Binding a Lar family protein with an antibody Fv

A site made mostly of loops poses a mixed chemical problem: exposed backbone groups, cysteines, hydrophobic side chains and charges lie close together, and a binder must make up for the water it displaces from each. Here the site belongs to a Lar family restriction alleviation protein from Cytophagales, and the binder is an antibody Fv.

Target sequence: MLELTTTKRVGRRQFHFKVQGTSFHDTIAEYDRLSFPDVPACGLCGSDNLDLASRVAQDKFKYTSVKCLNCRGDVTFGKTQKDEQTVFLRRKENGELDWQAWKKEDK

Starting design: VH: QVQLQESGPGLVKPSETLSLTCTVSGFSLTNAVLHWVRQAPGKGLEWLGVIVGEDWDLYNTPFTSRLTISVDTSKNQFSLKLSSVTAADTAVYYCARLTLSPFDHWGQGTLVTVSS VL: EIVLTQSPDFQSVTPKEKVTITCRASQSISKHLHWYQQKPDQSPKLLIKHATTLQSGIPSRFSGSGSGTDFTLTINSLEAEDAATYYCQQQYDLPLTFGQGTKLEIK

Modelled complex:
């Protein structure tokens, strides 16, 4: 069993991930599933008070995001269609991270 | 190109509601981070509160029971209402935008006097 | 709430002199401190962001230093147009707070 530890910076927080595989190739493949960059600051308010968050919408749909704790803006993780374990942060058409203001949920 | 401008009545009677509007141009309100700050004559700056987009707002502790901030995206405006005013609420009121930089765009300010 | 204390409250200065204004935070705020200049009957104007970064369009005679709890604004060769009130402001946590101000006058 091979292990690789990686760190992702999300504002003023760091998150440590351990990936495991039965070979070098499989271990690197698991590492590649963490396909998101470090996020230094909130794209709306500039705060580095960021965290990883999850939620369930309509009792059914599971979402994860990078969330600003100062303004509640967030950017949602997407998954590739082929491999639901590979995650990336959603981007606008211009290539910037898709930061969105918090919105009251519909009924 | 970014502009903010406060407007509203310059005189408000004690116990009534102070109501101000900030008209904005040069940016979208959809994801904007907008603040109100005031300054009593001869005094320092006091942060009142923030609204982010249309739905998330937070007020400084002394104002939580009296202050409402709201956005009207169709008019490119955001507004302040402060209820039950006293002479202590006499101040110049500023609207300001916060982005990745700190307060880099301010309105010109509007003086509101609370007097009988 | 994070309290910012400026020193001095008031200073009368001669043109061409070096001026130093300090701001002390009641807790560490890293580099999340900004400096503003306010002239009579005008809105505040951003001078320095994130403790040390000069805002675009601000003369190079202005500089900022510090991190944590102790911060300094320096005007290396005072000009007559620099007569104003100067405020520090923290953007580390809500509520946002300002120092009480430092008024500079020309002798």
């Amino acid at each position: 069993m091979l292990e690789l530890t990686t760190t992702k910076r999300v504002g003023r927080r760091q998150f440590h991930f351990k990936v495991q595989g039965t070979s070098f190739h499989d271990t690197i493949a698991e590492y590649d599933r963490l396909s998101f960059p470090d996020v230094p600051a909130c794209g709306l308010c500039g705060s580095d008070n960021l965290d990883l968050a999850s939620r369930v919408a309509q009792d059914k749909f599971k979402y994860t995001s990078v969330k600003c704790l100062n303004c509640r803006g967030d950017v949602t993780f997407g998954k590739t269609q082929k491999d639901e374990q590979t995650v990336f942060l959603r981007r606008k058409e211009n290539g910037e991270l898709d930061w969105q203001a918090w919105k009251k949920e519909d009924k | 190109q970014v502009q903010l401008q406060e407007s509203g009545p310059g005189l408000v009677k004690p116990s009534e509601t102070l109501s101000l509007t900030c008209t904005v141009s040069g940016f979208s309100l959809t994801n904007a981070v907008l603040h109100w700050v005031r300054q009593a004559p001869g005094k320092g700056l006091e942060w009142l509160g923030v609204i982010v987009g249309e739905d998330w707002d937070l007020y400084n502790t002394p104002f939580t029971s009296r202050l409402t901030i709201s956005v009207d995206t169709s008019k490119n405006q955001f507004s302040l209402k402060l209820s039950s005013v006293t002479a202590a609420d006499t101040a110049v009121y500023y609207c300001a935008r916060l982005t990745l930089s700190p307060f880099d765009h301010w309105g010109q300010g509007t003086l509101v006097t609370v007097s009988s | 709430e994070i309290v910012l204390t400026q020193s001095p409250d008031f200073q009368s200065v001669t043109p061409k002199e070096k001026v130093t204004i300090t701001c002390r935070a009641s807790q560490s705020i890293s580099k999340h401190l900004h400096w503003y200049q306010q002239k009579p009957d005008q809105s505040p104007k951003l001078l320095i962001k994130h403790a040390t970064t000069l805002q675009s369009g601000i003369p190079s005679r202005f500089s900022g230093s510090g991190s944590g709890t102790d911060f300094t604004l320096t005007i290396n060769s005072l000009e007559a147009e620099d007569a104003a009130t100067y405020y520090c402001q923290q953007q580390y946590d809500l509520p946002l707070t300002f120092g009480q101000g430092t008024k500079l006058e020309i002798k």

All structures and binding outcomes below are computed predictions, with no experimental measurements behind them. Numbering runs sequentially along each chain rather than by an antibody scheme. Binder residues are marked heavy or light, and all others belong to the target. Each mutant is compared with the parent sequence, meaning the best design so far.

1. Problem: Is heavy S101G expected to increase affinity for the target? Solution: Yes, an increase is expected. Heavy Ser101, in CDR-H3, has no lasting contact, whereas glycine forms a backbone-to-backbone hydrogen bond with Cys45. Removing the side chain probably lets the two main chains meet. The mutation is carried forward.

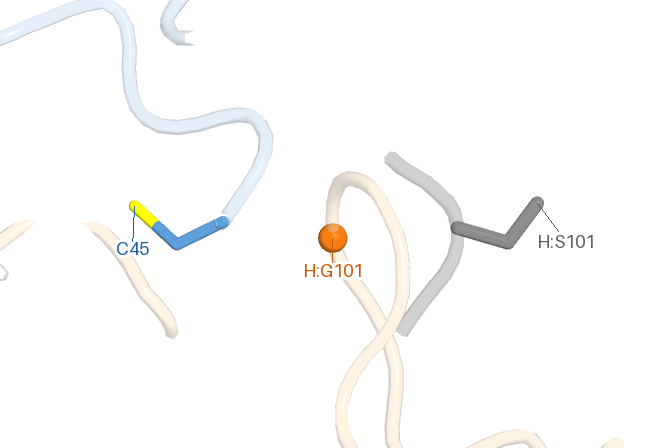
Heavy S101G beside Cys45, with the old side chain in gray, the new in orange and target residues in blue. In every panel, a dashed line is a polar contact in that particular model; the text counts only contacts that most of the models share.

2. Problem: A colleague asks whether the light Q91I mutant binds more poorly than the parent sequence. Does it? Solution: Yes, far more poorly by prediction. Light Gln91, in CDR-L3, hydrogen-bonds to the Cys45 backbone, and the mutant cannot be placed reliably on the target. The isoleucine side chain cannot supply that bond, which seems to matter in this parent. Glutamine stays.

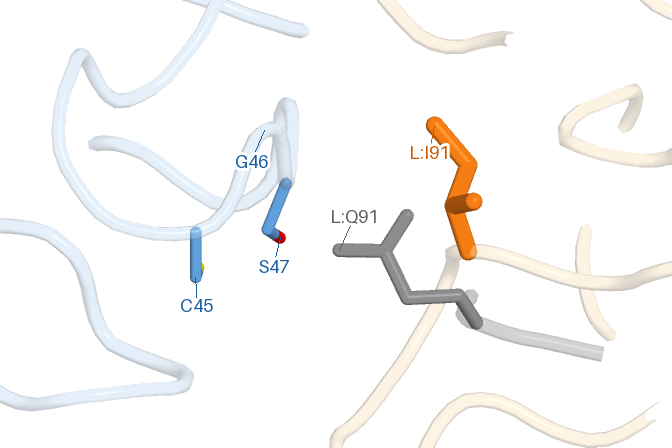
Light Q91I with Cys45, Gly46 and Ser47.

3. Problem: How would binding shift with heavy N31F + light Y92F? Solution: It is predicted to weaken greatly. Heavy Asn31, in CDR-H1, rests against Leu44 and Gln100 and hydrogen-bonds to the Ala101 backbone. Light Tyr92, in CDR-L3, lies against Arg12 and hydrogen-bonds to it, while its backbone bonds to Arg12 and Asn70. Both mutations remove polar groups, but the mutant has no dependable structure and neither can be singled out. Both are dropped.

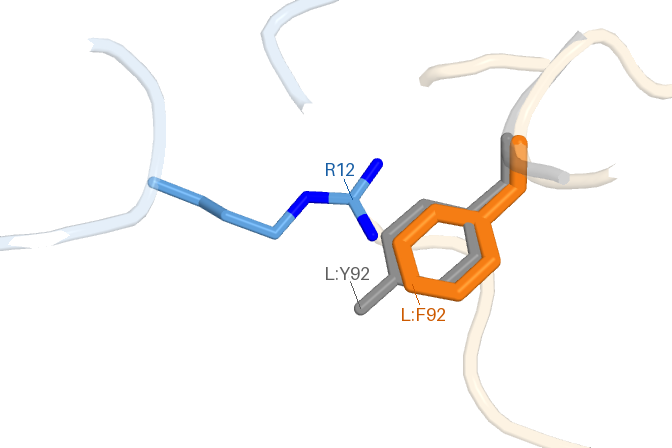
Light Y92F near Arg12, with the mutant overlaid on the parent's pose.

4. Problem: With heavy L98W + G101A, is binding tightened or loosened? Solution: Loosened, according to the prediction. Heavy Leu98, in CDR-H3, touches Cys45; tryptophan keeps that contact and adds a hydrogen bond to its backbone. Heavy Ala101, however, loses glycine's bond to Cys45. Even a methyl group may be too much there, though the pair does not isolate it. The parent sequence stands.

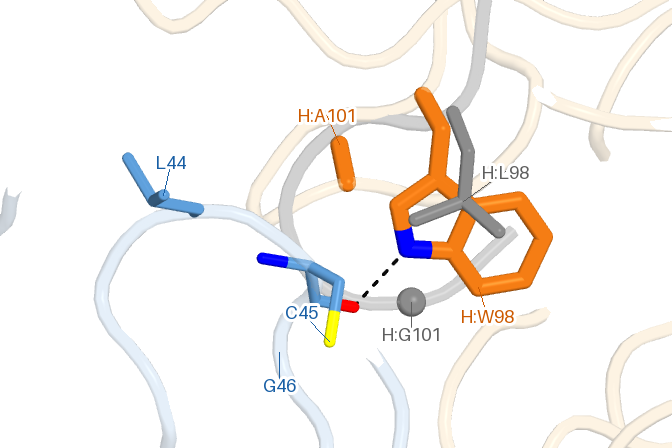
Heavy L98W + G101A with Leu44, Cys45 and Gly46.

5. Problem: In brief, what is the expected effect of light Y92E? Solution: It is expected to diminish binding sharply. Light Tyr92 offers Arg12 both packing and hydrogen bonds, and no trustworthy complex emerges with glutamate. An opposite charge is apparently no substitute for a ring beside this arginine. Tyrosine is retained.

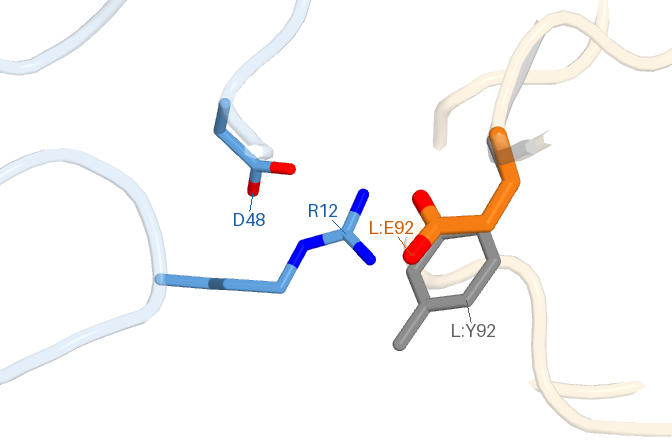
Light Y92E, overlaid on the parent's pose, with Arg12 and Asp48.

6. Problem: Does heavy W56S + heavy L98Q + light D93N favor binding or disfavor it? Solution: It favors binding, as modelled. Heavy Trp56, in CDR-H2, lies against Cys71, Arg72 and Trp102; serine still touches Trp102 and hydrogen-bonds to Arg72 and the Cys71 backbone. Heavy Gln98 keeps leucine's contact with Cys45 and adds a bond to its backbone, while light Gln91 loses its own. Light Asn93, in CDR-L3, replaces a salt bridge to Arg12 with a hydrogen bond. Elsewhere, heavy Asp57 gains a salt bridge and a backbone hydrogen bond to Arg72, and heavy Leu58 meets Cys71. The credit cannot be divided here, and all three mutations enter the parent sequence.

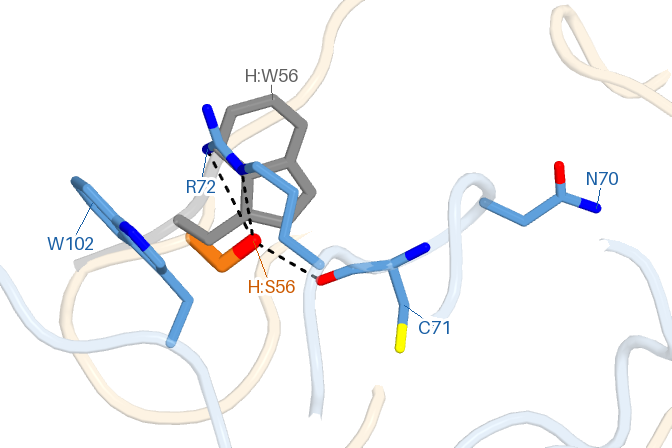
Heavy W56S with Asn70, Cys71, Arg72 and Trp102.

7. Problem: Is heavy Q98Y + G101Y expected to increase affinity? Solution: No; a large decrease is expected. Both parent residues hydrogen-bond to the Cys45 backbone, and the mutant finds no convincing fit. Two aromatic rings probably crowd this close approach. Neither is kept.

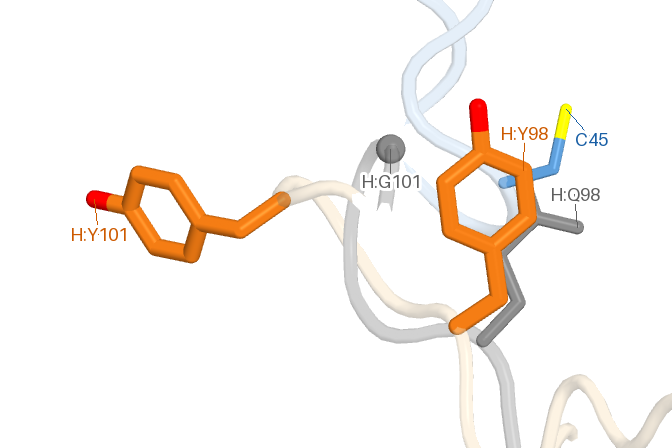
Heavy Q98Y + G101Y with Cys45.

8. Problem: A colleague asks whether heavy S56G + light Y92F binds more poorly than the parent sequence. Does it? Solution: No, predicted binding is comparable. Heavy Gly56 loses serine's hydrogen bonds and only grazes Cys71, Arg72 and Trp102. Light Phe92 preserves tyrosine's packing against Arg12 and its backbone bonds to Arg12 and Asn70, and heavy Val52 gains contact with Ala101. Both hydroxyl groups appear dispensable in this setting. The parent sequence is unchanged.

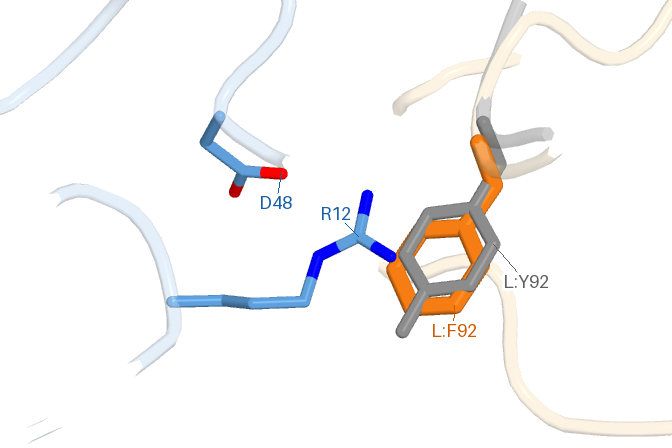
Light Y92F with Arg12 and Asp48.

9. Problem: How would binding shift with heavy D57P + light Q55E? Solution: It is predicted to stay about the same. Heavy Pro57, in CDR-H2, gives up aspartate's salt bridge and backbone bond to Arg72. Heavy Ser56 loses its bond to Cys71 but settles against Arg72, and heavy Val52 reaches Ala101. Light position 55, in CDR-L2, has no persistent contact either way. The salt bridge may be worth little, or the new packing may offset its loss. Neither mutation is adopted.

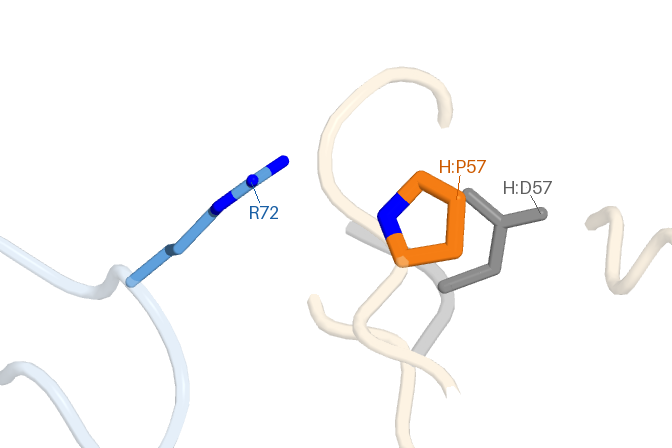
Heavy D57P with Arg72.

10. Problem: With light Q91I in the present parent sequence, is binding tightened or loosened? Solution: Seemingly neither, by prediction. Glutamine and isoleucine both merely brush Asn70. Unlike in mutant 2, light Gln91 has no bond to Cys45 to lose, and heavy Gln98 may have taken over that role. The parent sequence stays.

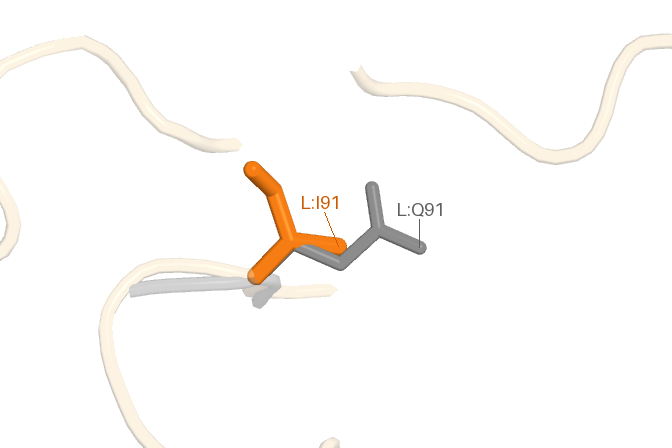
Light Q91I, with no target residue near enough to draw.

11. Problem: In brief, what is the expected effect of heavy S56W + light Q91I? Solution: It is expected to enhance binding. Heavy Trp56 trades serine's hydrogen bonds for packing across Asn70, Cys71, Arg72 and Trp102, while light Ile91 only skims Gly46 and Asn70. Heavy Leu100 gains a backbone-to-backbone bond with Leu44, although heavy Asp57 releases Arg72 and heavy Leu58 leaves Cys71. Since light Q91I alone changes little, the broad indole ring probably supplies the gain, and mutant 6 may have improved despite losing it. Both mutations are carried forward.

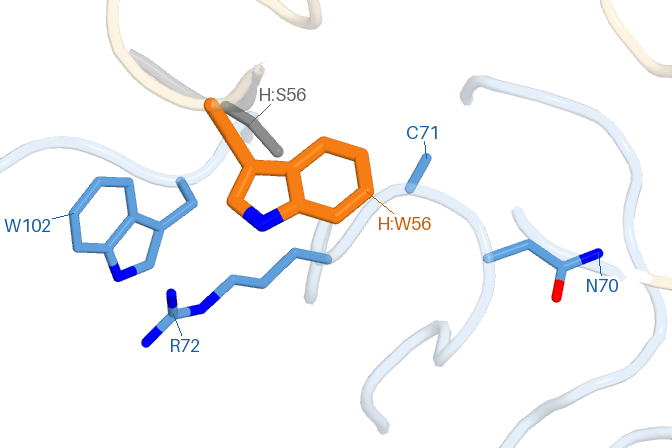
Heavy S56W with Asn70, Cys71, Arg72 and Trp102.

12. Problem: Does heavy D55V favor binding or disfavor it? Solution: It strongly disfavors binding, as modelled. Heavy Asp55, in CDR-H2, lies along Trp102, Lys103 and Lys104 and hydrogen-bonds to the Lys104 backbone. Valine touches only Arg72 and Trp102, and heavy Leu100 loses its bond to Leu44. New contacts elsewhere with Ala101, Cys71 and Asn70 do not compensate. A small, negative hydrogen-bond acceptor probably suits this lysine-bearing stretch. Aspartate stays.

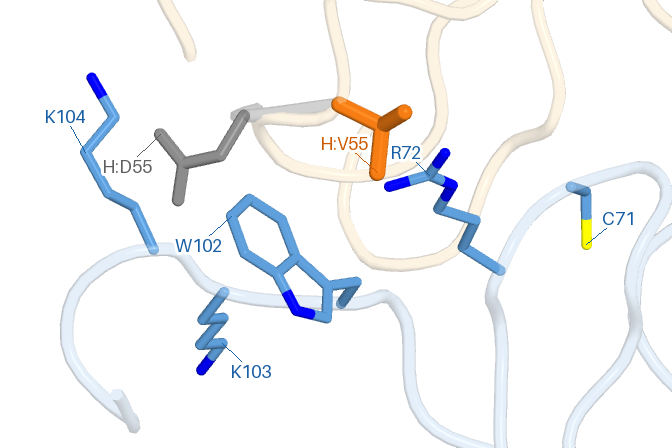
Heavy D55V with Cys71, Arg72, Trp102, Lys103 and Lys104.

13. Problem: Is heavy V33W + L100Y expected to increase affinity? Solution: No; a steep decrease is expected. Heavy Val33, in CDR-H1, sits against Leu44 and Cys45, while heavy Leu100, in CDR-H3, touches Gly43 and bonds to Leu44. The mutant's placement is uncertain, perhaps because one or both rings overfill the space around this loop. The pair is discarded.

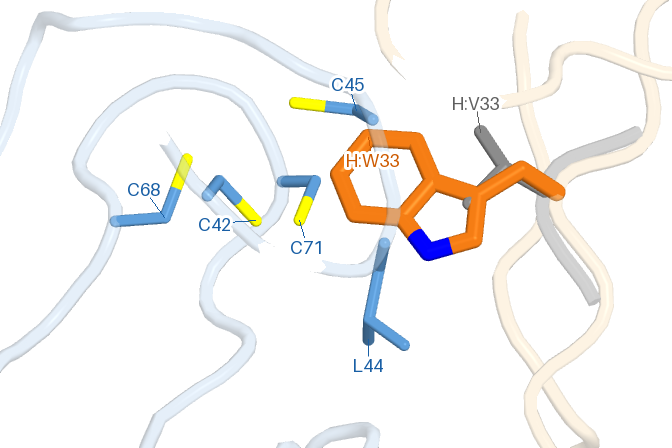
Heavy V33W, overlaid on the parent's pose, with Cys42, Leu44, Cys45, Cys68 and Cys71.

14. Problem: A colleague asks whether heavy V33F + W56V binds more poorly than the parent sequence. Does it? Solution: Yes, predicted binding is much poorer. The pair adds bulk where heavy Val33 meets Leu44 and Cys45 and removes the ring covering Asn70, Cys71, Arg72 and Trp102. Either could be responsible, and there is no reliable complex to inspect. The parent sequence stands.

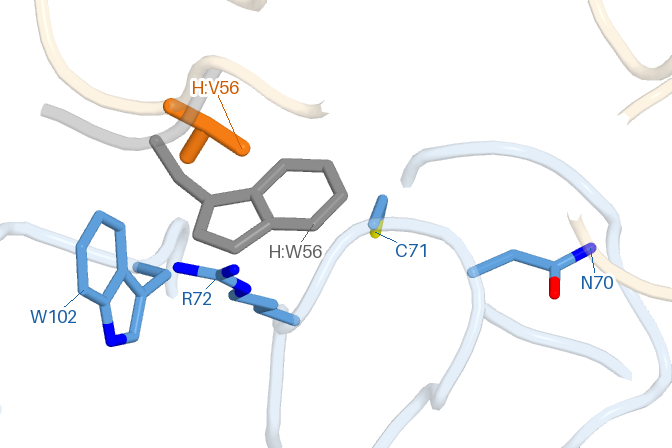
Heavy W56V with Asn70, Cys71, Arg72 and Trp102.

15. Problem: How would binding shift with heavy D55W? Solution: It is predicted to weaken greatly. Tryptophan touches only Lys103, losing aspartate's hold on Trp102 and Lys104. Heavy Val52 gains contact with Ala101 and the light Ile91 backbone bonds to Asn70, without making up the loss. Together with valine, this suggests that hydrophobic surface cannot replace the carboxylate. Aspartate is retained.

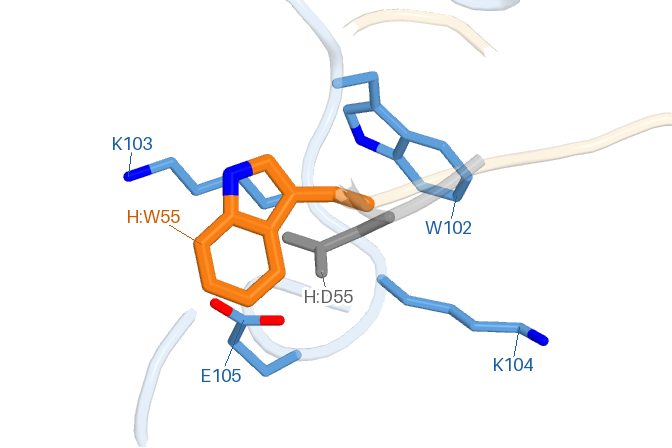
Heavy D55W with Trp102, Lys103, Lys104 and Glu105.

16. Problem: With heavy N31F + V33Y, is binding tightened or loosened? Solution: Greatly loosened, according to the prediction. Both parent residues touch Leu44, and heavy Asn31 also bonds to the Ala101 backbone. The mutant has no well-defined placement, so crowding and loss of that bond are only plausible causes. Every mutant with a ring at either position fares badly, though always alongside another mutation. Neither is kept.

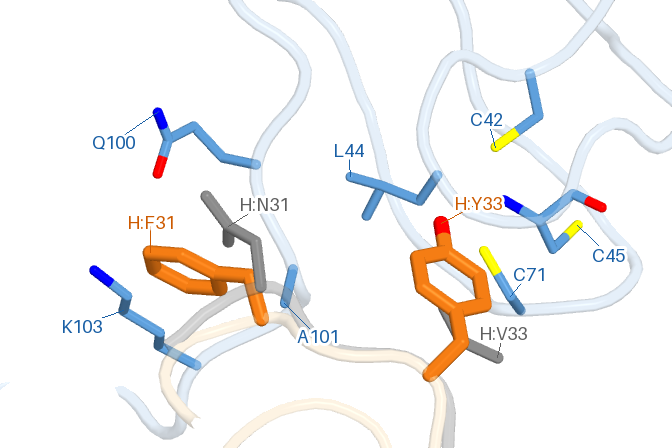
Heavy N31F + V33Y, overlaid on the parent's pose, with Cys42, Leu44, Cys45, Cys71, Gln100, Ala101 and Lys103.

The best design overall is mutant 11, which differs from the start by heavy L98Q + S101G and light Q91I + D93N. It is predicted to bind far better than the start, with moderate confidence in the modelled interface.

Final design: VH: QVQLQESGPGLVKPSETLSLTCTVSGFSLTNAVLHWVRQAPGKGLEWLGVIVGEDWDLYNTPFTSRLTISVDTSKNQFSLKLSSVTAADTAVYYCARQTLGPFDHWGQGTLVTVSS VL: EIVLTQSPDFQSVTPKEKVTITCRASQSISKHLHWYQQKPDQSPKLLIKHATTLQSGIPSRFSGSGSGTDFTLTINSLEAEDAATYYCQQIYNLPLTFGQGTKLEIK

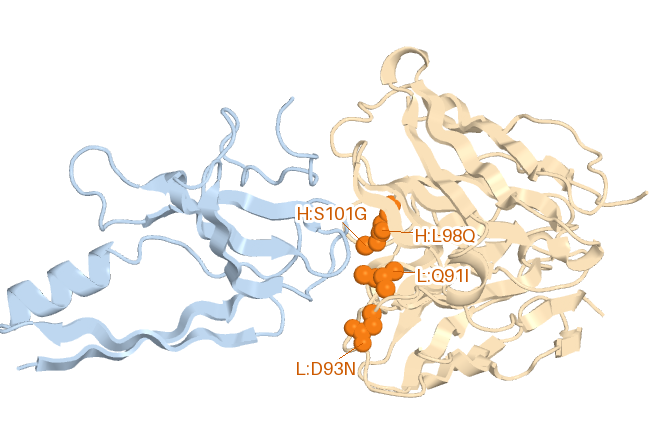
The whole final complex, with the target pale blue, the binder pale orange and side chains that differ from the start as orange spheres.

The predictions favor a binder that hydrogen-bonds to the target's backbone at Leu44 and Cys45, using the main chains of heavy Leu100 and heavy Gly101 and the slender amide of heavy Gln98. Around this core they favor compact residues at heavy Asn31 and heavy Val33, a carboxylate at heavy Asp55 beside Lys104, and a broad ring at heavy Trp56. Light position 92 suits an aromatic ring against Arg12, with light Asn93 bonding to the same arginine and light His32 to Asp48. They disfavor hydrophobic replacements for heavy Asp55, glutamate at light 92, and loss of light Gln91 while it still bonds to Cys45. On the evidence of paired mutations, added bulk at heavy 31, 33, 98, 100 and 101 is also best avoided.